Our target is a DUF3592 domain-containing protein from Pseudomonas.

Here is its sequence: MLTLKNLFYVLVFGGVMYVGIQQALEMGDSREWPTTEGVITASHITSSHKTSTEKGWHGNRYQYEVRVQYAYEVDGVSYSGNRLRIRPKNHSSEKNAQRELAEYPLGQRVRVYYNPKEPERSLLKHI

And here is the starting minibinder, 64 residues long: SPDAEDYKKFFYFLQELIKIALKQMIKDLREQVPDPKLVDKISSILIKMYKFFNFIINKYVLDQ

Predicted complex (target, then binder):
Amino acid sequence: MLTLKNLFYVLVFGGVMYVGIQQALEMGDSREWPTTEGVITASHITSSHKTSTEKGWHGNRYQYEVRVQYAYEVDGVSYSGNRLRIRPKNHSSEKNAQRELAEYPLGQRVRVYYNPKEPERSLLKHI
Amino acid sequence: SPDAEDYKKFFYFLQELIKIALKQMIKDLREQVPDPKLVDKISSILIKMYKFFNFIINKYVLDQ
């Protein structure tokens, strides 16, 4: 006899399976994405607080993420993107984040990897 | 790395969630299905699906 509890766990199992596998396969497939030339239209560092459990009771750590925006064209159609990597990288040091930011000044030409089935999905770096 | 990405934390959460669901589904099969051979067969299939899920996540997301 099917109960609401049984249905819930079946839906969780199936739903997590579907979403998780689909997202993981896209990450794998992106290694073979075609490329086009793009240009950096904005870049900056964002910071956020992260409470450190390893540094004691009252320790605070900041983490820093390089954020980008870029423009590119596929088959005559213009797109914009904002994904530097598949996996966001949070720097523990502002100096390290500034060093990465220096790779993406306004107007910098970049290689854009795009999904040929859905070209608005793109990134600048594998891994 | 202690600075693990929020993205990895999301997939760790998915792995835990599907494990919880798997355990409950197997428990429910054992309590509700009287044929022990059928329970074992279905449970084996579910465990294989769970192992495949973890293999894909570990390979393509967690670099393992």
């Amino acid at each position: 006899m099917l109960t609401l509890k049984n249905l819930f766990y079946v839906l969780v199992f199936g739903g997590v399976m579907y979403v998780g596998i689909q997202q993981a396969l896209e990450m794998g497939d992106s290694r073979e994405w075609p490329t086009t030339e793009g240009v950096i239209t904005a870049s900056h560092i964002t910071s956020s607080h992260k409470t450190s459990t390893e540094k004691g009771w009252h320790g605070n750590r900041y983490q820093y993420e390089v954020r980008v925006q870029y423009a590119y064209e596929v088959d005559g159609v213009s797109y914009s993107g904002n994904r530097l990597r598949i996996r966001p990288k949070n720097h523990s040091s502002e100096k390290n984040a500034q060093r990465e930011l220096a790779e993406y000044p306004l107007g910098q030409r970049v290689r854009v990897y795009y999904n040929p089935k859905e070209p608005e999905r793109s990134l600048l770096k594998h891994i | 790395s202690p600075d693990a990405e929020d993205y990895k934390k999301f997939f760790y959460f998915l792995q835990e969630l599907i494990k919880i669901a798997l355990k409950q589904m197997i428990k429910d099969l054992r309590e509700q299905v009287p044929d022990p051979k059928l329970v074992d067969k279905i449970s084996s299939i579910l465990i294989k699906m769970y192992k495949f899920f973890n293999f894909i996540i570990n390979k393509y997301v967690l670099d393992q």

Every structure and effect that follows is a computed prediction, and none has been confirmed by experiment.

## Candidate 1: A21S

We begin in the binder's first helix, where A21 rests against the target's V12 and F13. The predicted effect of A21S on target engagement is about neutral relative to the template, our name for the best design so far, which for now is the starting one. Serine keeps both neighbors, and elsewhere the backbone of binder Y60 gains a hydrogen bond to target R31. Serine is probably small enough to fit where alanine does. We keep A21.

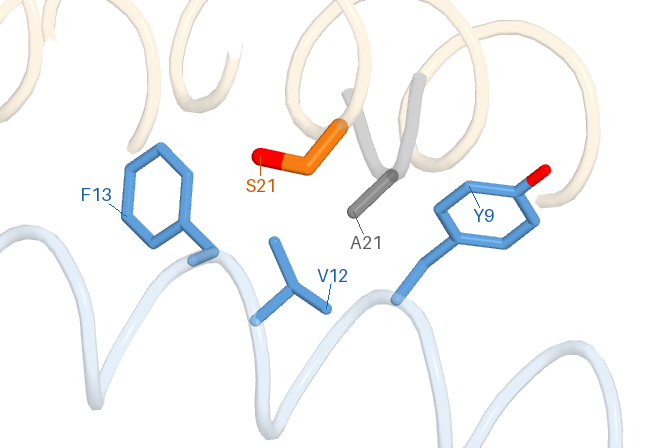
A21S beside target Y9, V12 and F13, with the old side chain in gray, the new one in orange and the target's residues in blue. Throughout, dashed lines are the polar contacts of just the one model drawn; the text follows the consensus of the predictions, so the two can differ.

## Candidate 2: F10H

Now take the binder's F10, also in the first helix, which only grazes target Q23. As a result of F10H, predicted affinity decreases. Yet the histidine makes a hydrogen bond to target R87, and binder F11 picks up target M27, so the contacts don't explain the loss. Perhaps a smaller, more polar ring suits this spot less well. The template stays as it is.

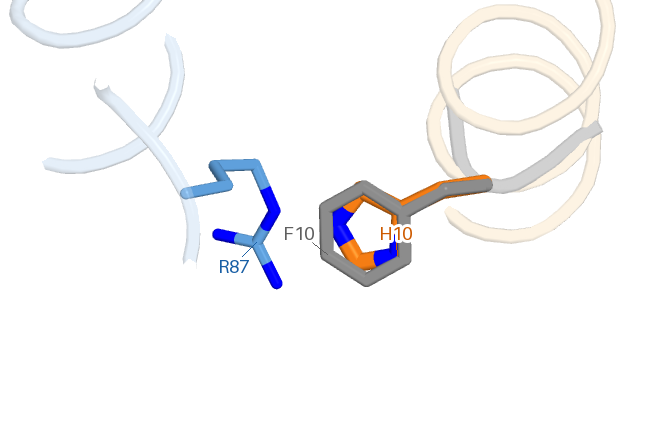
F10H near target R87, with the old binder laid onto the new pose.

## Candidate 3: I18V

Binder I18 sits midway along the first helix, against a hydrophobic patch made of the target's F13, V16 and M17. Valine trims it by one carbon. The I18V variant is expected to keep the affinity of the template. Valine still reaches the whole patch, which suggests that a slightly smaller branched, nonpolar side chain can do the same job. With nothing gained, isoleucine stays.

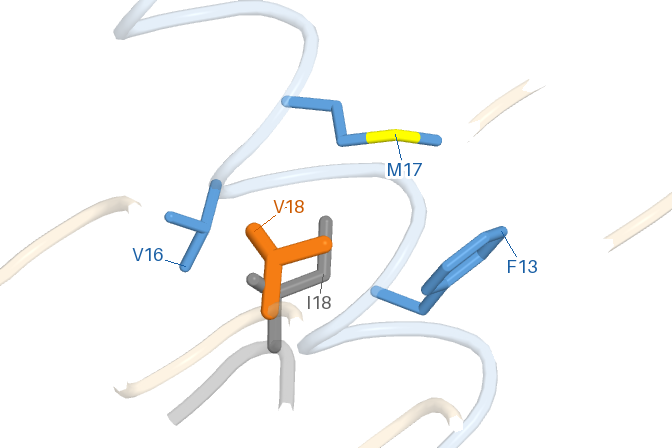
I18V with the target's F13, V16 and M17.

## Candidate 4: K8Q

In the first helix, the binder's K8 puts a positive charge near another one, on target R87. Glutamine is neutral. Carrying K8Q, the binder forms a modelled interaction with the target that matches that of the template. The glutamine makes only glancing contact with R87. Any repulsion was presumably mild, since a flexible lysine can turn toward solvent. We leave K8 in place.

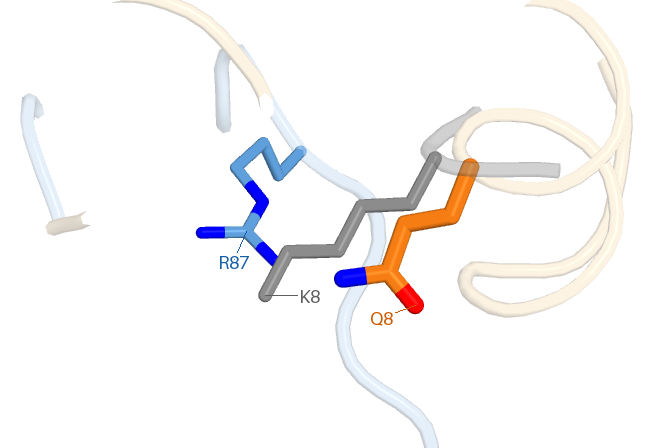
K8Q next to the target's R87.

## Candidate 5: F10Y

Back to binder F10 and its faint contact with target Q23; this time we add a hydroxyl to the ring. With F10Y, computed target engagement improves relative to the template. The tyrosine hydrogen-bonds to Q23 and lies against both Q23 and R87 of the target. Elsewhere, the backbone of binder Y60 bonds to target R31, while binder I57 leaves target G20. A likely reason for the gain is that tyrosine, unlike histidine, offers a polar group while keeping the full six-membered ring. This candidate becomes the template.

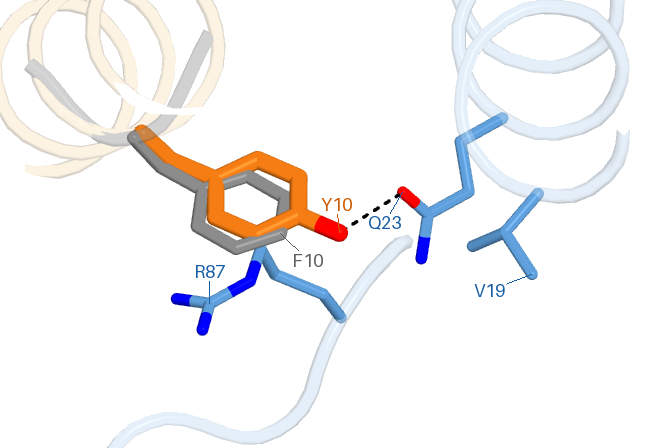
F10Y among target V19, Q23 and R87, with the old binder laid onto the new pose.

## Candidate 6: F52L

Let's cross to the second helix, where binder F52 leans on target I21. As a result of F52L, predicted affinity increases. Leucine keeps that contact, and the other changes come at a distance: binder L29 meets target N6, binder V33 and L38 meet target L2, and binder Y10 and F11 let go of target Q23. The smaller side chain may allow the helices to settle differently along the target. The template now carries F10Y+F52L.

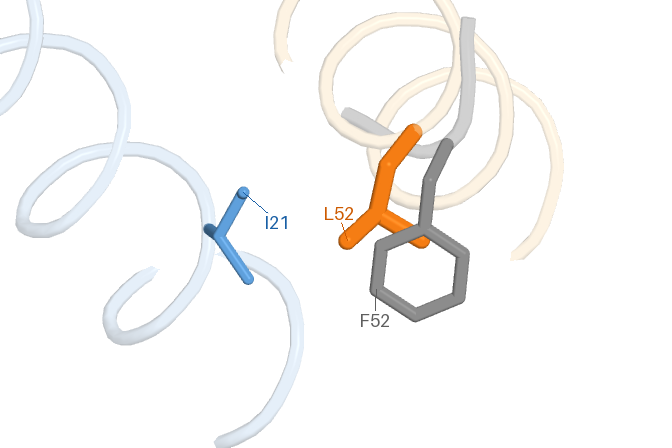
F52L beside the target's I21.

## Candidate 7: I18A

In this template, binder I18 lies against target F13 and M17. Alanine cuts it back to a methyl group. The I18A variant is predicted to lose affinity for the target. Alanine scarcely reaches the target's F13, V16 and M17, and although binder Y10 regains its hydrogen bond to target Q23, that doesn't make up the difference. Set beside valine, this suggests that the patch needs a certain minimum of nonpolar bulk. We hold on to I18.

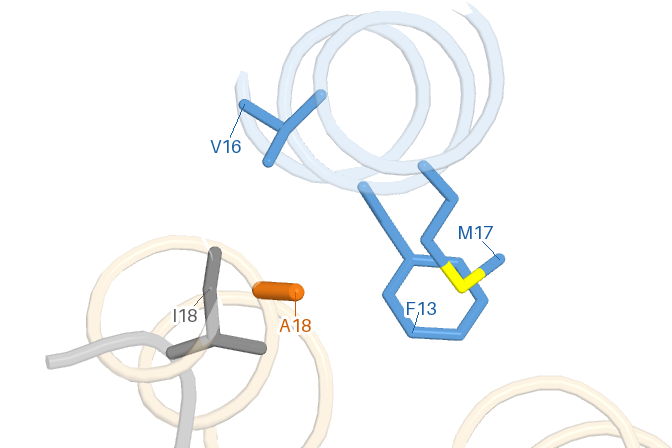
I18A with the target's F13, V16 and M17.

## Candidate 8: F53V

Binder F53, in the second helix, sets its ring against the target's M17 and I21. Carrying F53V, the binder forms an interaction that is predicted to be far weaker than the template's. Valine still touches both residues, but the whole binder shifts, and the salt bridge from binder D3 to target R85 is among the contacts lost. So being hydrophobic seems insufficient here; the large ring probably helps to seat the binder. F53 stays.

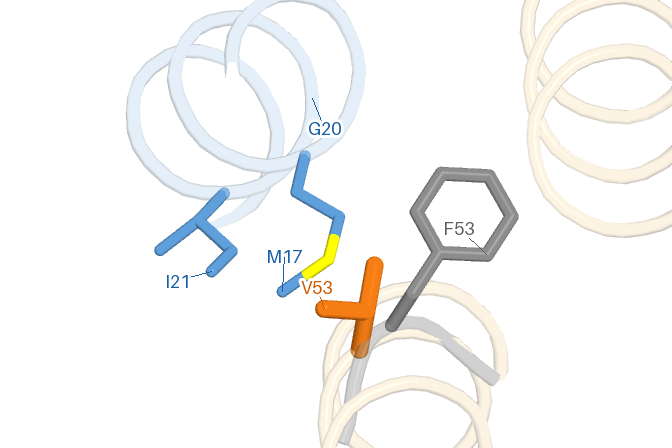
F53V facing the target's M17, G20 and I21.

## Candidate 9: Y60L

Near the end of the second helix, binder Y60 covers target L25 and G28, and its backbone hydrogen-bonds to target R31. With Y60L, modelled target engagement is comparable to the template's. Leucine contacts the target's A24 and L25, and the backbone bond survives. Apparently another sizeable hydrophobic side chain can serve, and the backbone bond has no need of a ring. The template keeps its tyrosine.

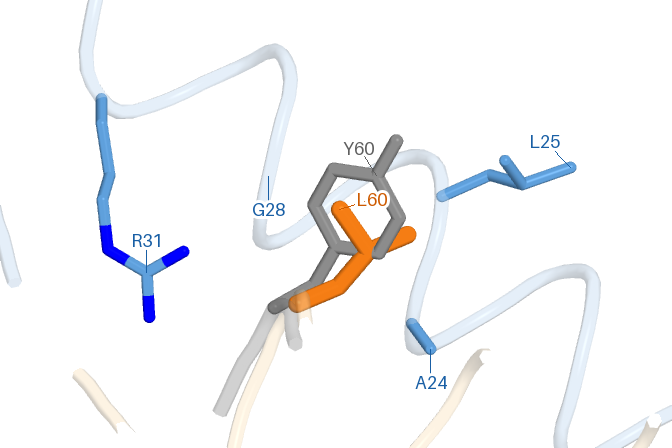
Y60L with the target's A24, L25, G28 and R31.

## Candidate 10: I18K

We return to binder I18, on target F13 and M17, and put in a long, positively charged side chain. As a result of I18K, predicted affinity decreases sharply. The binder can no longer be placed reliably on the target, so we have no new contacts to read. The likely trouble is the cost of burying a charge against a nonpolar patch. We set this replacement aside.

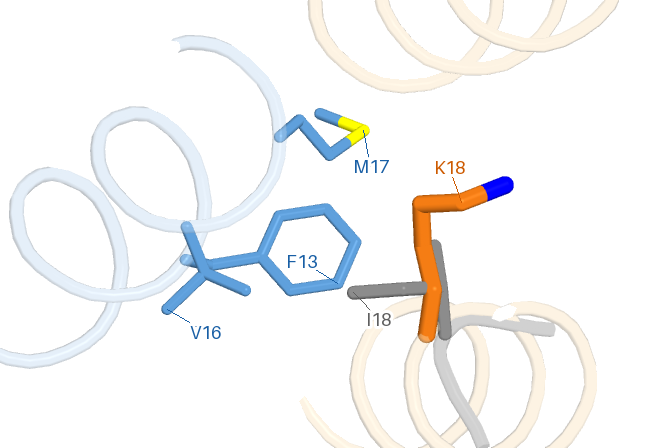
I18K near target F13, V16 and M17, with the variant laid onto the earlier design's pose.

## Candidate 11: P34V

Binder P34 lies in the loop between the helices and just brushes the target's M1. The P34V variant is expected to retain the template's affinity. Valine finds no lasting partner on the target, and binder L38 slips off target L2. This loop position appears to add little to the interface with either residue. Proline remains.

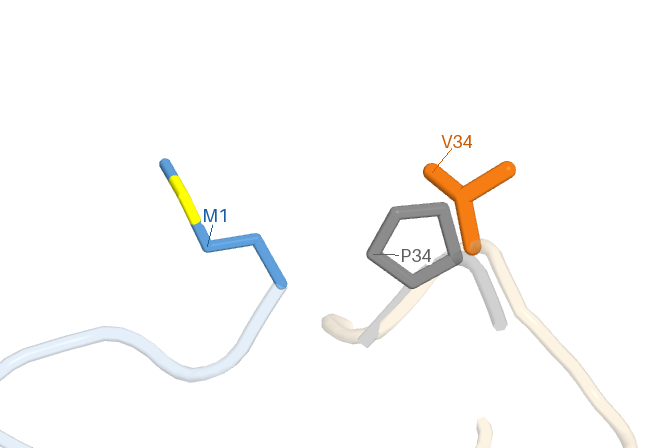
P34V near the target's M1.

## Candidate 12: I42L

Early in the second helix, binder I42 touches target L2 and V10. Leucine has the same size but branches differently. Carrying I42L, the binder forms a computed interaction about as strong as the template's. The leucine has no stable contact with the target, and binder L29, V33 and L38 lose theirs near the target's N terminus. Meanwhile binder Y10 recovers target Q23, and binder Y7 gains packing against target I86. The gains and losses may simply cancel, and the template is unchanged.

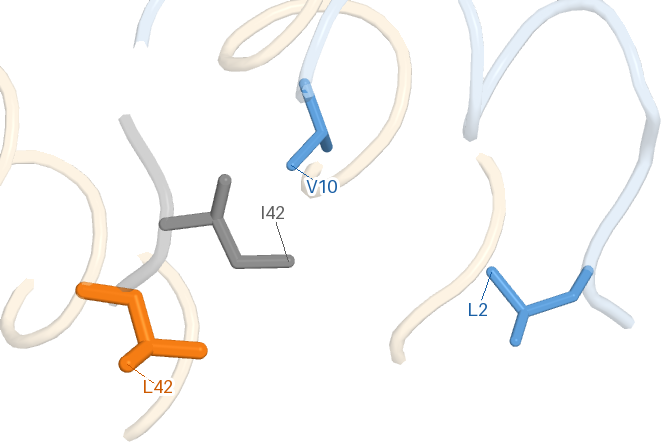
I42L with the target's L2 and V10.

## Candidate 13: Y7N

Binder Y7, early in the first helix, lies against the target's M27, R87 and I127 and hydrogen-bonds to the backbone of target I86. Asparagine is much smaller and has no ring. The predicted effect of Y7N is improved target engagement. Asparagine keeps the M27 contact and hydrogen-bonds to R87, while its binder neighbor D6 gains a salt bridge to that same arginine. Plausibly, removing the ring gives R87 room to meet these polar partners. Our template becomes Y7N+F10Y+F52L.

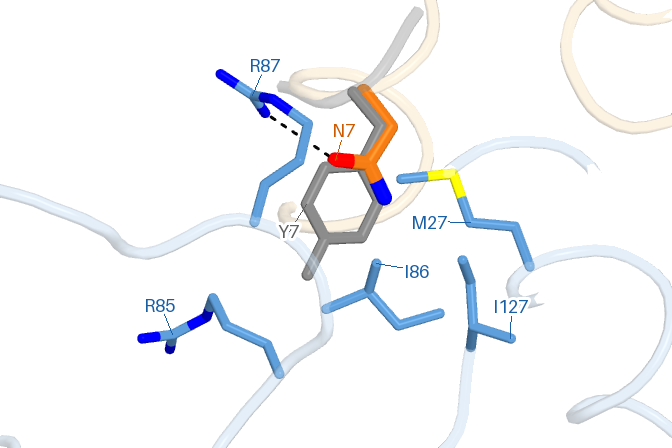
Y7N among the target's M27, R85, I86, R87 and I127.

## Candidate 14: I18A

On the new template, binder I18 contacts target F13, V16 and M17, and we look at alanine again. As a result of I18A, computed affinity decreases. Once more the methyl group only skims the patch. Seeing this in two backgrounds supports the idea that the missing hydrophobic bulk is itself the cause. Isoleucine stays.

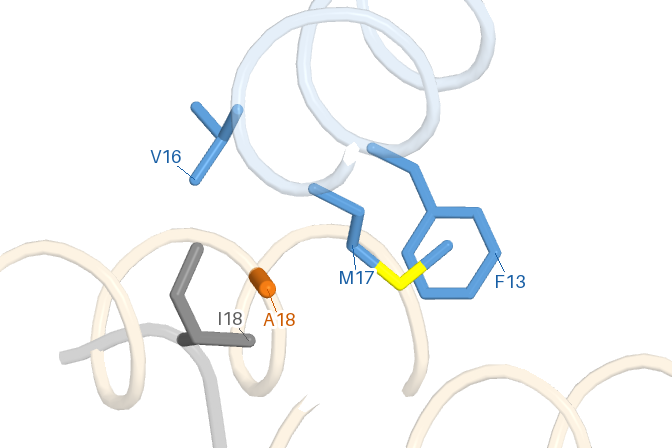
I18A beside the target's F13, V16 and M17.

## Candidate 15: F53R

Binder F53 still rests on target M17 and I21, and now the replacement is arginine, which is long and charged. The F53R variant is predicted to lose a great deal of affinity. Arginine reaches the same residues, but the first helix suffers: binder D6 loses its salt bridge to target R87, binder N7 leaves target M27, and binder F11 leaves target G20. Valine is nonpolar but small, and arginine is large but charged, so this site probably needs size and hydrophobicity together. We keep phenylalanine.

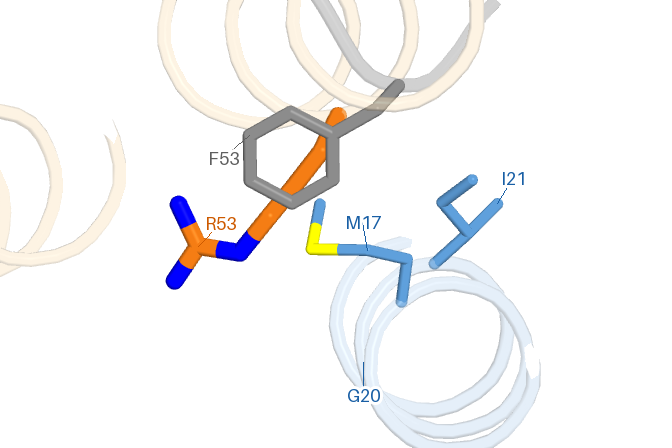
F53R facing the target's M17, G20 and I21.

## Candidate 16: M25F

Later in the first helix, binder M25 lies across the target's Y9, V10 and F13. Carrying M25F, the binder forms an interaction that is predicted to match the template's. The ring keeps Y9 and V10 and trades F13 for target N6, while binder L29, I42 and L46 each drop a contact. This looks like a rearrangement of packing with no net benefit, and methionine stays.

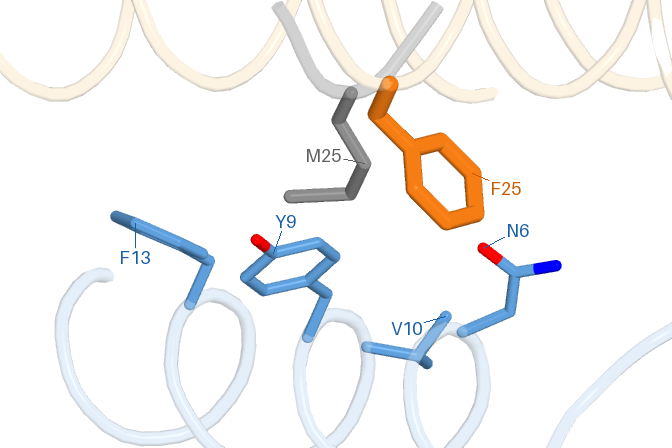
M25F with the target's N6, Y9, V10 and F13.

## Candidate 17: Y10K

In the current template, the ring of binder Y10 lies along target R87. With Y10K, modelled target engagement is greatly reduced. Lysine makes only a passing contact with target P88, and target R87 loses both its salt bridge to binder D6 and its hydrogen bond to binder N7. Putting a positive charge in place of the ring probably unsettles the whole group around that arginine. As with histidine, giving up the six-membered ring seems costly. We stay with Y10.

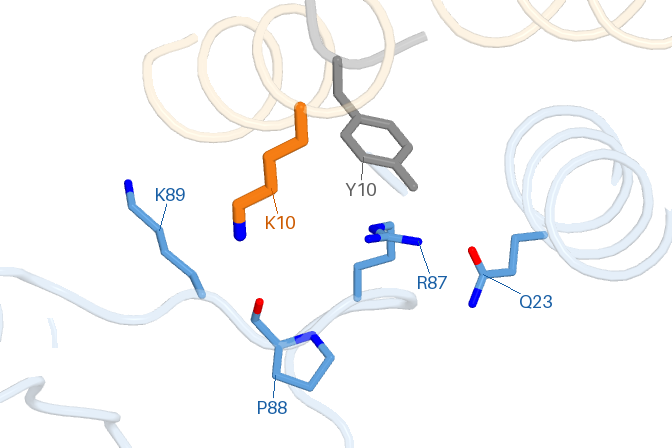
Y10K among the target's Q23, R87, P88 and K89.

## Candidate 18: L46Q

From the second helix, binder L46 touches target F13. Glutamine is similar in size but polar. Following L46Q, predicted affinity holds. The glutamine hardly meets F13, while binder Y10 and F11 pick up target Q23. The leucine may be dispensable because the first helix also covers F13. The template doesn't change.

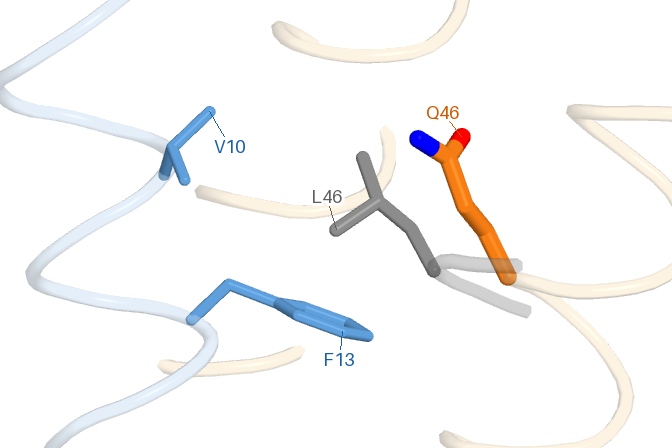
L46Q near the target's V10 and F13.

## Candidate 19: M25Q

Here is binder M25 again, spanning target Y9, V10 and F13, with glutamine as the replacement. The M25Q variant is expected to keep the template's affinity. Glutamine retains only Y9, but binder L29 and I42 now reach target V10, and binder M49 meets target Y18. Neighbors may be compensating, and since phenylalanine is tolerated too, the position seems undemanding. We keep M25.

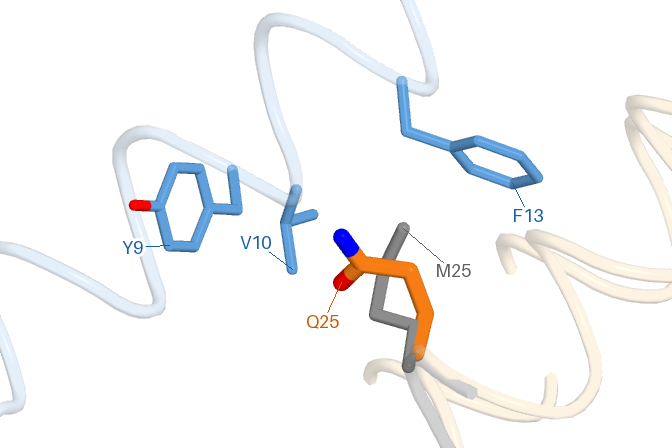
M25Q with the target's Y9, V10 and F13.

## The design and its target

The best design overall is candidate 13, carrying Y7N+F10Y+F52L. It is predicted to bind far better than the starting design, and its interface is modelled with confidence.

Here is its sequence: SPDAEDNKKYFYFLQELIKIALKQMIKDLREQVPDPKLVDKISSILIKMYKLFNFIINKYVLDQ

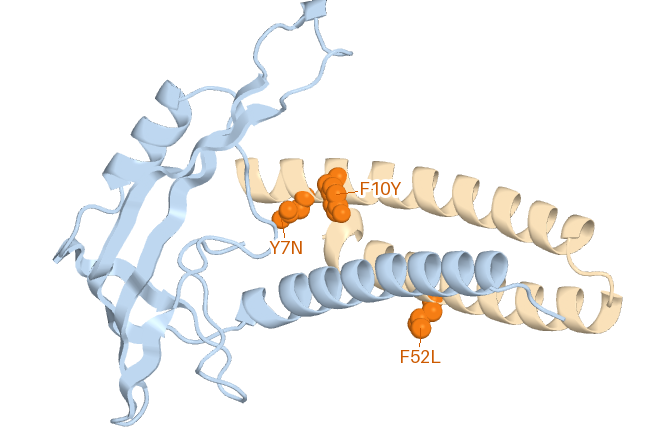
The whole final complex, with the target in pale blue, the binder in pale orange and the side chains of Y7N+F10Y+F52L as orange spheres.

So what does this target want from a binder? Above all, the predictions favor well-fitted nonpolar side chains on the helical face formed by its F13, V16, M17 and I21. Binder positions 18 and 53 carry that part of the interface. Position 18 does best with a branched hydrophobic residue, isoleucine or valine, and position 53 with the large ring of phenylalanine. Next door, at binder position 52, leucine is favored over phenylalanine, so more bulk doesn't help everywhere.

Around the target's R87, the predictions favor a mix of polar and aromatic partners from the binder: a small hydrogen-bonding asparagine at 7, a tyrosine at 10 to lie along the arginine, and D6 close enough for a salt bridge. Binder positions 8, 21, 25, 34, 42, 46 and 60 tolerate the replacements we've seen, with no predicted gain.

What the predictions warn against is shrinking binder position 18 to alanine or 53 to valine, putting histidine at 10, and bringing a positive charge to 10, 18 or 53.